# Single edits to a minibinder against a phosphocholine cytidylyltransferase family protein

The starting design is a 65-residue minibinder with three helices and an acidic loop, set against a phosphocholine cytidylyltransferase family protein from Gemmatimonadota, possibly a single domain of it. All structures and binding outcomes here are computed, not measured.

Target: MNALILAAGRGTRLGLDDGTPKCLVDVGGQPLIDRYLNALELLGVPVTVVVGHAAERIASHVNARALSPTLVPNARFSLGSVVSLATGLQALGVRSEGSDVLLLDGDVAFAPSLLSKLLHHQSPNALLVDVGTVFTDEQYMAGINHNRVVALRRGPVDGNETQGEWVGFAKLSASTVSEFRAAVEEQIASGATSGGYEDALAALLARIDFTAVPTDGEPWVEIDFAADLERARLLFANQGAQHP

Starting design: MPPEEFAAFPEQNQRNLVNFAEQFLEQIAALDDYDDDYDDDYDPEELERQEEFARDILRFYREQR

The two are predicted to dock like this:
């Protein structure tokens, strides 16, 4: 098992004047990335972080840790998240052949128990979803039938038993990683480099069984705008006391 | 970044940052030749900081030999 954190994005929507990357904003008394690294260290999961924007600041921060993650810079970070994912999977393929992957968007504040729930779930392939969410057109939504994810796209998903908001956290078996890498490389080779990796993931749903793992009311916030950061800070106040 | 800080990074992270620095500087050179007149989505100060970082990484790595 290897964790892959996607942290190449700029975060300009947050209104941070000094160029601070999203993953270094303070939530609950710690930089957001430390929430990931602390939780994954406790779970014994090796970590790779894809960086791009503000790579120097991220490198200085994470390499000061006693157990630092592997950094994989994406020099094409101005492109879509599909390029960041491809860069990360390529680096893992060189170092860790035949490994399961815990794929994590790097812009989420979350209760650490959500990672352990996803990691320890019995299914080899799983997406973390929130079925209690009020939908907007900006969110990736998962269509769900009998606890299987059968659709993943922006905006509401009609025609399924239920739907849930995609958290941005997935568990992928080694064989699924191989198929996902091929789908991502095909999307890039076609010139579709500005898109999200979720389009390639959605293409796999037709032939690979993915379990919908619910958040069950445990807190999480995707941080895109200043209002999201404020909500995350209120929700995770005093989380710094939960360090190992 | 001081060169001592870079030298203290895990060796794999040093190599990965060198590869990034080479790729990033190639991209910047291509923009100067082709898209230098476009001022739309780039923050010039951030681009300059990242270019400086990339050049520093290559210099520091070279000096460790």
């Amino acid at each position: 098992m290897n964790a892959l954190i996607l942290a190449a994005g700029r975060g300009t929507r947050l209104g941070l004047d000094d160029g601070t990357p999203k993953c270094l904003v303070d939530v609950g008394g710690q930089p957001l990335i430390d929430r990931y690294l602390n939780a994954l260290e406790l779970l014994g999961v090796p970590v790779t972080v894809v960086v791009g924007h503000a790579a120097e600041r991220i490198a200085s921060h994470v390499n000061a840790r006693a157990l630092s993650p592997t950094l994989v810079p994406n020099a094409r970070f101005s492109l879509g998240s599909v390029v960041s994912l491809a860069t990360g999977l390529q680096a893992l393929g060189v170092r860790s052949e035949g490994s399961d992957v815990l794929l994590l968007d790097g812009d989420v504040a979350f209760a650490p128990s959500l990672l352990s729930k996803l990691l320890h779930h019995q299914s080899p392939n799983a997406l973390l979803v929130d079925v209690g969410t009020v939908f907007t057109d900006e969110q990736y939504m998962a269509g769900i039938n009998h606890n299987r994810v059968v659709a993943l796209r922006r905006g509401p998903v009609d025609g399924n038993e239920t739907q849930g908001e995609w958290v941005g956290f997935a568990k992928l078996s080694a064989s699924t990683v191989s198929e996902f890498r091929a789908a991502v490389e095909e999307q890039i080779a076609s010139g579709a480099t500005s898109g999200g990796y979720e389009d390639a993931l959605a293409a796999l749903l037709a032939r690979i069984d993915f379990t919908a793992v619910p958040t069950d009311g445990e807190p999480w916030v995707e941080i895109d705008f200043a209002a999201d950061l404020e909500r995350a800070r209120l929700l995770f106040a005093n989380q710094g006391a939960q360090h190992p | 970044m001081p060169p001592e800080e870079f030298a203290a990074f895990p060796e794999q992270n040093q190599r990965n940052l060198v590869n990034f620095a080479e790729q990033f500087l190639e991209q910047i050179a291509a923009l100067d030749d082709y898209d230098d007149d476009y001022d739309d989505d780039y923050d010039p100060e951030e681009l300059e900081r990242q270019e400086e970082f990339a050049r520093d990484i290559l210099r520091f790595y070279r000096e460790q030999r």

The binder's second helix follows a target strand and loop from Pro69 to Phe77. Its N-terminal segment meets the target helix bearing Glu56, Ser60 and Asn63, while its third helix rests against target His53, Ala55, Glu56 and Phe77. Edited positions always belong to the binder.

## 1. F9N

The predicted effect of F9N is much weaker binding. Phe9, in the loop before the second helix, lies against target Ala59 and Asn63. With asparagine there, the model cannot place the binder reliably, suggesting that a small polar group is a poor substitute for the ring.

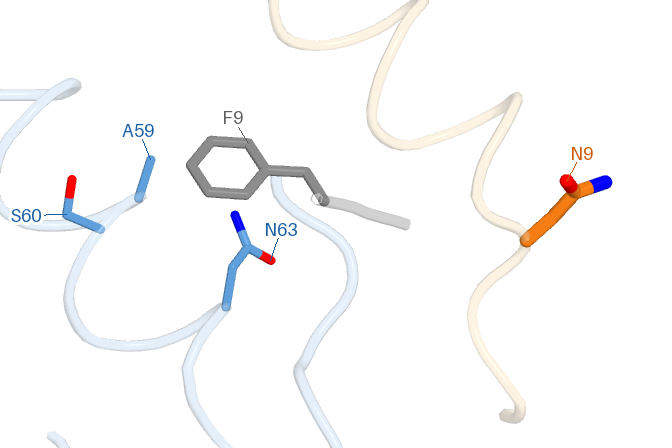
F9N laid onto the earlier pose near target Ala59, Ser60 and Asn63, with the old side chain gray, the new one orange and target residues blue. In every panel, a dashed line is a polar contact in that particular model; some don't hold up in repeat predictions, and the text doesn't count them.

## 2. Q12F

The Q12F mutant is predicted to perform better than the starting design. Gln12, in the second helix, only grazes target Thr70, whereas Phe12 settles against target Leu67, a hydrophobic pairing that plausibly explains the gain. The binder also moves: Met1 and Glu5 release target Glu56 and Ser60, Phe9 reaches target Ala64, and Asn13 hydrogen-bonds to the backbone of target Asn63. This mutant becomes the current lead.

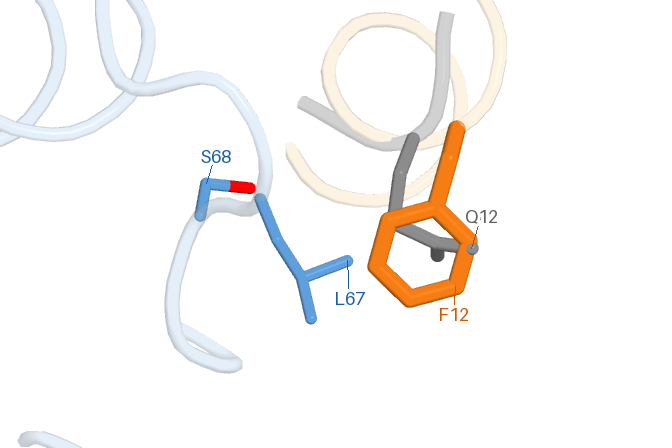
Q12F near target Leu67 and Ser68, with the old binder laid onto the new pose.

## 3. D43T

With D43T, the binder is predicted to bind more avidly. Asp43, in the acidic loop, brushes target Arg10, and Thr43 has no lasting target contact. Nearby, binder Asp37 and Asp41 gain contacts with target Arg76, though a few contacts elsewhere lapse. The benefit seems indirect, perhaps arising from reduced charge crowding in the loop. The current lead now carries Q12F+D43T.

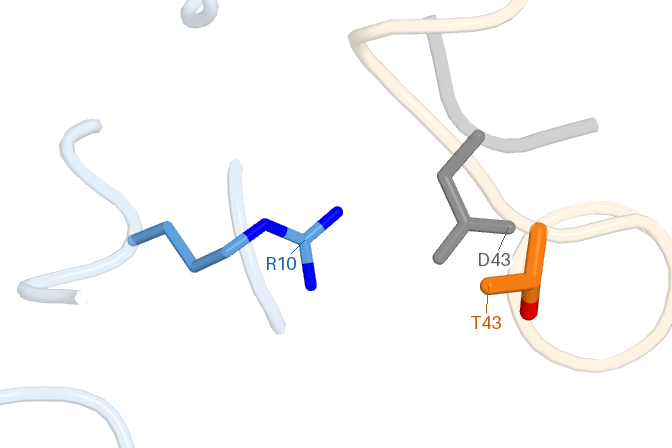
D43T near target Arg10.

## 4. E46R

Against the current lead, E46R likely loses on predicted binding by a wide margin. Glu46, in the third helix, forms a salt bridge with target Arg10. Arginine removes that bridge and brings two positive charges together, which probably accounts for the loss. The edit is not kept.

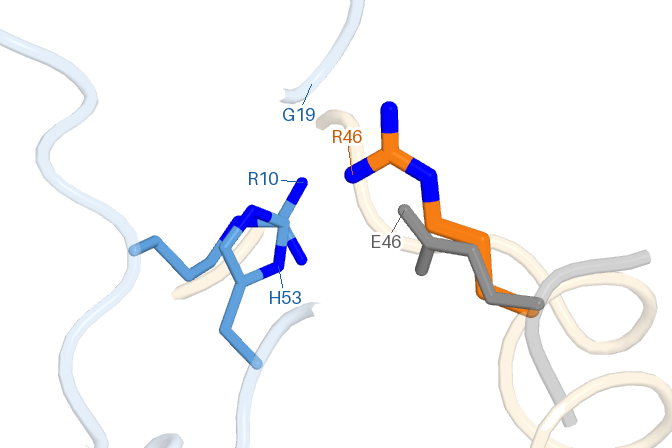
E46R near target Arg10, Gly19 and His53.

## 5. E46M

E46M is expected to weaken binding greatly. Methionine makes only glancing contact with target Arg10 and, as in the arginine mutant, binder Asn16 loses hydrogen bonds to target Ser68 and Pro69. Since a neutral replacement also fares poorly, the missing salt bridge is a likelier common cause than repulsion. Glu46 stays.

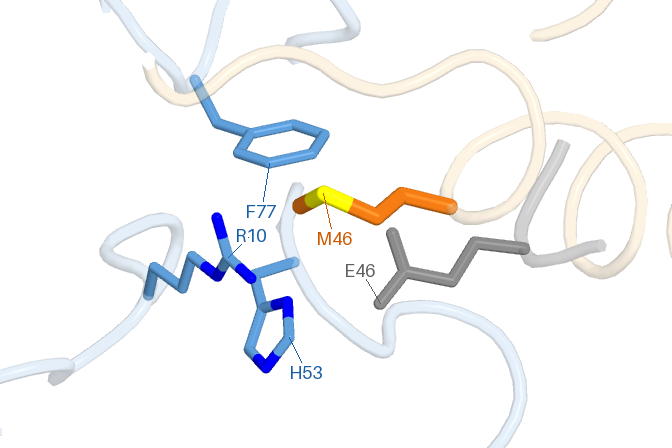
E46M near target Arg10, His53 and Phe77.

## 6. D41E

In the model, the D41E mutant performs worse than the current lead. Loop residue Asp41 forms a salt bridge with target Arg76 and hydrogen-bonds to the backbone of target Phe77 and Ser78. Glutamate keeps the bridge but loses those backbone bonds, and binder Asp37 and Tyr38 let go of Arg76. The extra methylene probably carries the carboxylate past its backbone partners, and Asp41 is retained.

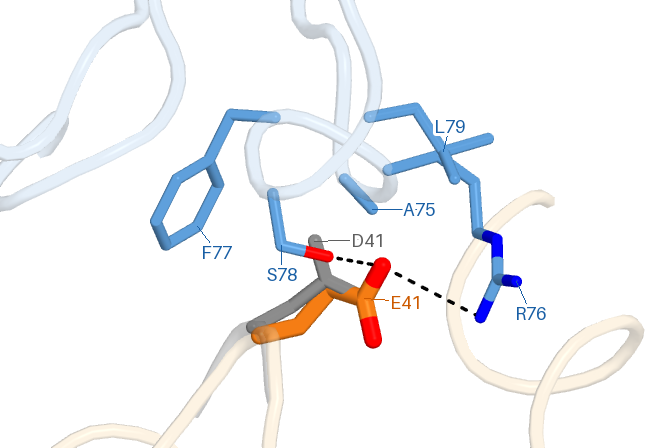
D41E beside the target loop from Ala75 to Leu79.

## 7. D56N

With D56N, the binder is expected to bind far less avidly. Neither Asp56, in the third helix, nor its replacement holds a consistent contact with the target. Yet the binder shifts, regaining the starting contacts of Met1 and Glu5 while Phe12 leaves target Leu67. Local contacts do not explain this shift, and the edit is dropped.

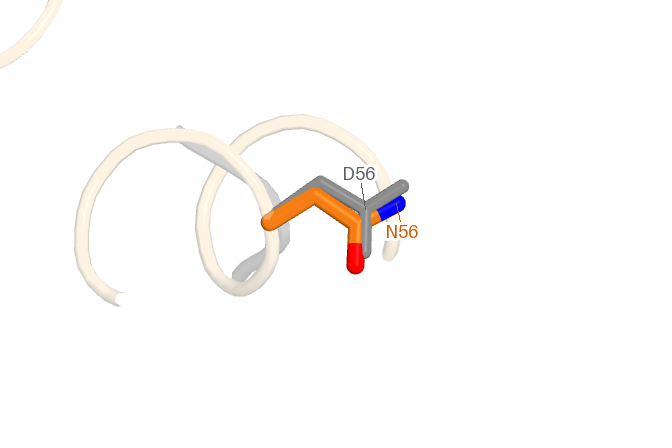
D56N with the old binder laid onto the new pose, where no target residue is near enough to be drawn.

## 8. F53H

F53H likely loses to the current lead on computed binding. Phe53, in the third helix, covers target Glu56 and Ala59, whereas histidine reaches only Glu56. The smaller, more polar ring presumably suits the alanine's nonpolar surface less well. Phe53 remains.

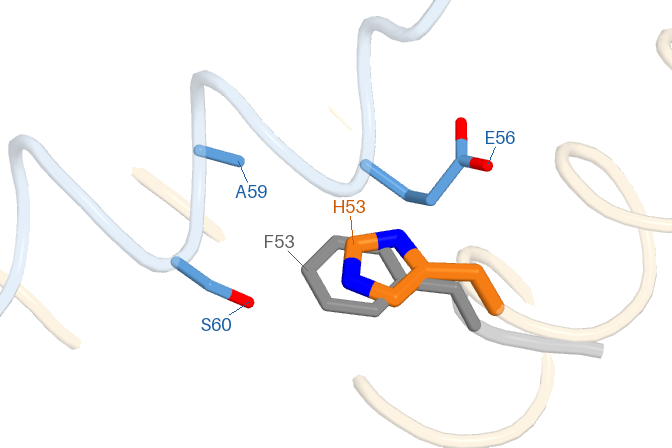
F53H near target Glu56, Ala59 and Ser60.

## 9. F24R

The modelled effect of F24R is that binding gets much weaker. Phe24, in the second helix, sits against target Pro73. Arginine lies against target Phe77 instead, in an altered pose that separates binder Phe12 from target Leu67. A flexible, charged chain appears unable to replace the ring on proline, and the current lead is unchanged.

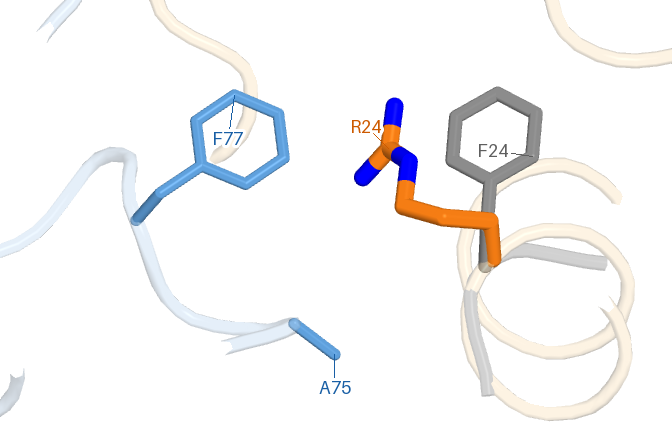
F24R near target Ala75 and Phe77, with the old binder laid onto the new pose.

## 10. D40Y

The D40Y mutant is predicted to fall short of the current lead. Loop residue Asp40 skims target Arg10 and Ser78, and tyrosine just as lightly meets target Ala75 and Arg76. Binder Tyr42 gains contacts with target Gly52, but Asp41 loses its salt bridge with Arg76. The bulky ring may disturb its neighbor's fit, and it is not adopted.

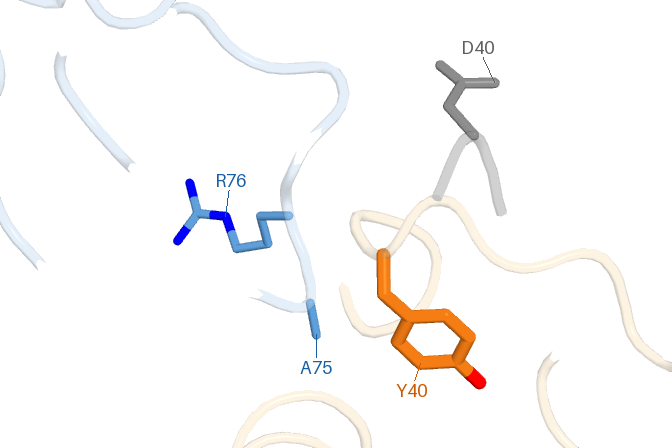
D40Y near target Ala75 and Arg76, with the old binder laid onto the new pose.

## 11. R49D

With R49D, the binder is predicted to bind less avidly. Arg49, in the third helix, lies along target Glu56 and forms a salt bridge with it. The short, acidic aspartate keeps no stable target contact, so loss of that pairing is the probable cost. Arg49 is kept.

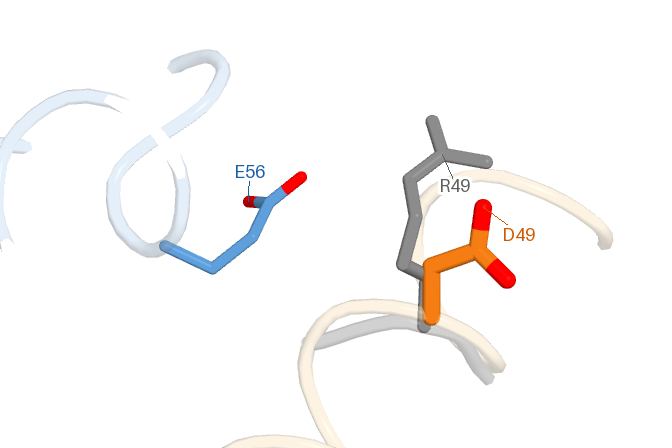
R49D near target Glu56.

## 12. N16A

Against the current lead, N16A is expected to lose heavily on binding. Asn16, in the second helix, hydrogen-bonds to target Ser68 and to the backbone of both Ser68 and Pro69. Alanine cannot make these side-chain bonds, and no dependable pose emerges. Asn16 stays, as it appears to hold the helix in register.

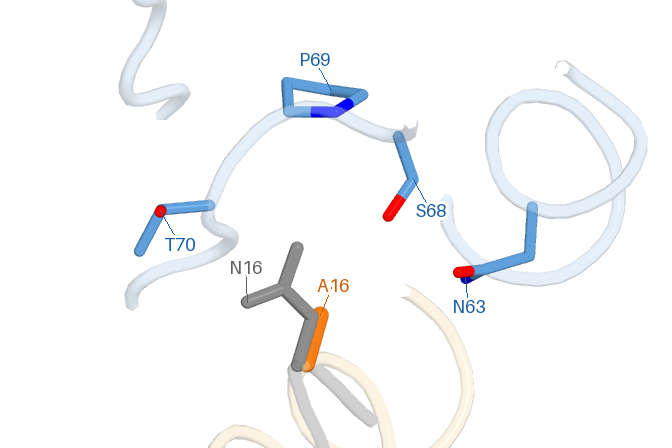
N16A laid onto the earlier pose near target Asn63, Ser68, Pro69 and Thr70.

## 13. R49E

The expected effect of R49E is weaker binding. Glutamate replaces the salt bridge with a negative charge close to target Glu56, and a new hydrogen bond from binder Gln50 to Glu56 does not make up the difference. Both acidic replacements thus point to the value of a positive partner for Glu56, and the current lead stands.

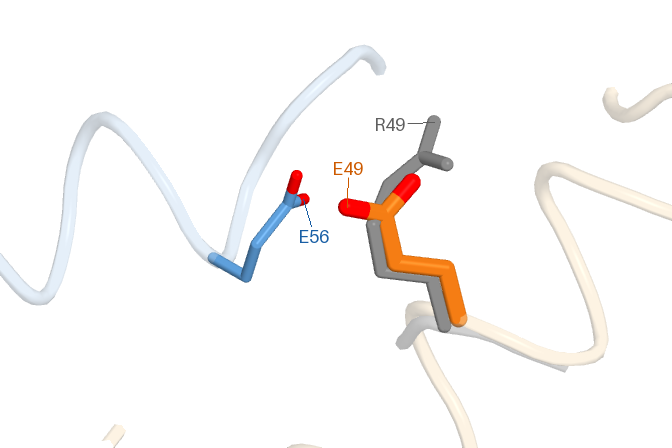
R49E near target Glu56.

## 14. D40Q

The D40Q mutant is modelled to perform about on par with the current lead. Glutamine, like aspartate, only brushes target Arg10 and Ser78, and other contacts are unchanged. The charge at position 40 therefore seems dispensable, and the tyrosine result more plausibly reflects bulk or shape. The edit is not carried forward.

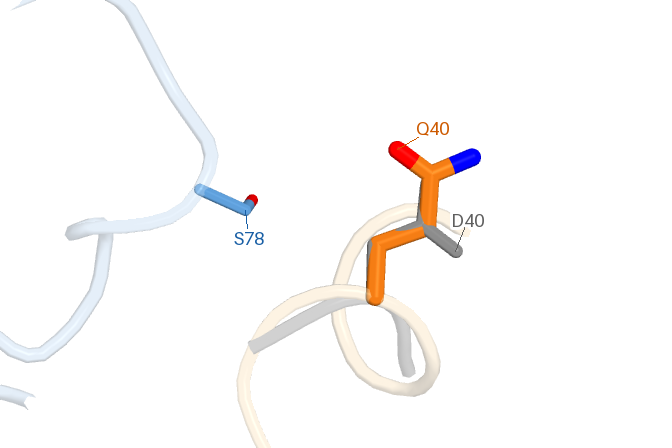
D40Q near target Ser78.

## 15. F20W

With F20W, the binder is predicted to bind much less avidly. Phe20, in the second helix, nestles among target Val51, Ala55, Leu71 and Pro73. Tryptophan touches only target Pro73 and Ala75, and the binder slides until Phe12 no longer meets target Leu67. The larger ring probably does not fit this hydrophobic patch, so Phe20 is retained.

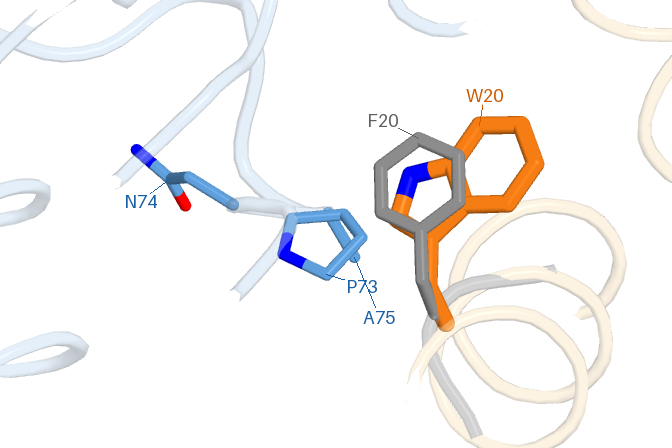
F20W near target Pro73, Asn74 and Ala75, with the old binder laid onto the new pose.

## What the predictions favor for this target

The best design overall is Q12F+D43T, with a confidently modelled interface and far better predicted binding than the starting design.

Final design: MPPEEFAAFPEFNQRNLVNFAEQFLEQIAALDDYDDDYDDDYTPEELERQEEFARDILRFYREQR

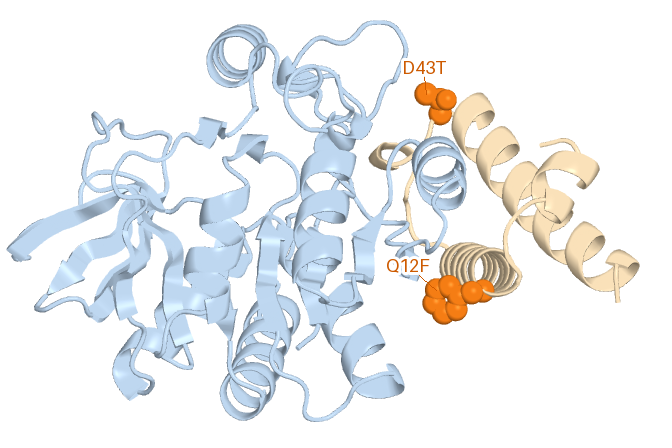
The whole final complex, with the target pale blue, the binder pale orange and the Q12F and D43T side chains as orange spheres.

The predictions favor phenylalanines along the target's nonpolar surfaces: binder Phe12 on target Leu67, Phe20 among Val51, Ala55, Leu71 and Pro73, Phe24 on Pro73, and Phe53 over Glu56 and Ala59. Binder Phe9 beside target Asn63 also appears important. Among these rings, binder Asn13 and Asn16 supply amides that hydrogen-bond to the target backbone around Ser68.

Three charge pairs complete the favored interface: binder Glu46 with target Arg10, binder Arg49 with target Glu56, and binder Asp41 with target Arg76, where the shorter acid also bonds to the backbone of Phe77 and Ser78. In the same binder loop, threonine is preferred to aspartate at position 43, and position 40 accepts aspartate or glutamine.

The predictions argue against polar or charged replacements at positions 9, 24 and 53, larger side chains at 20 and 41, tyrosine at 40, loss of the amide at 16, and breaking the salt bridges at 46 and 49. They also favor keeping binder Asp56, even though it has no regular contact with the target.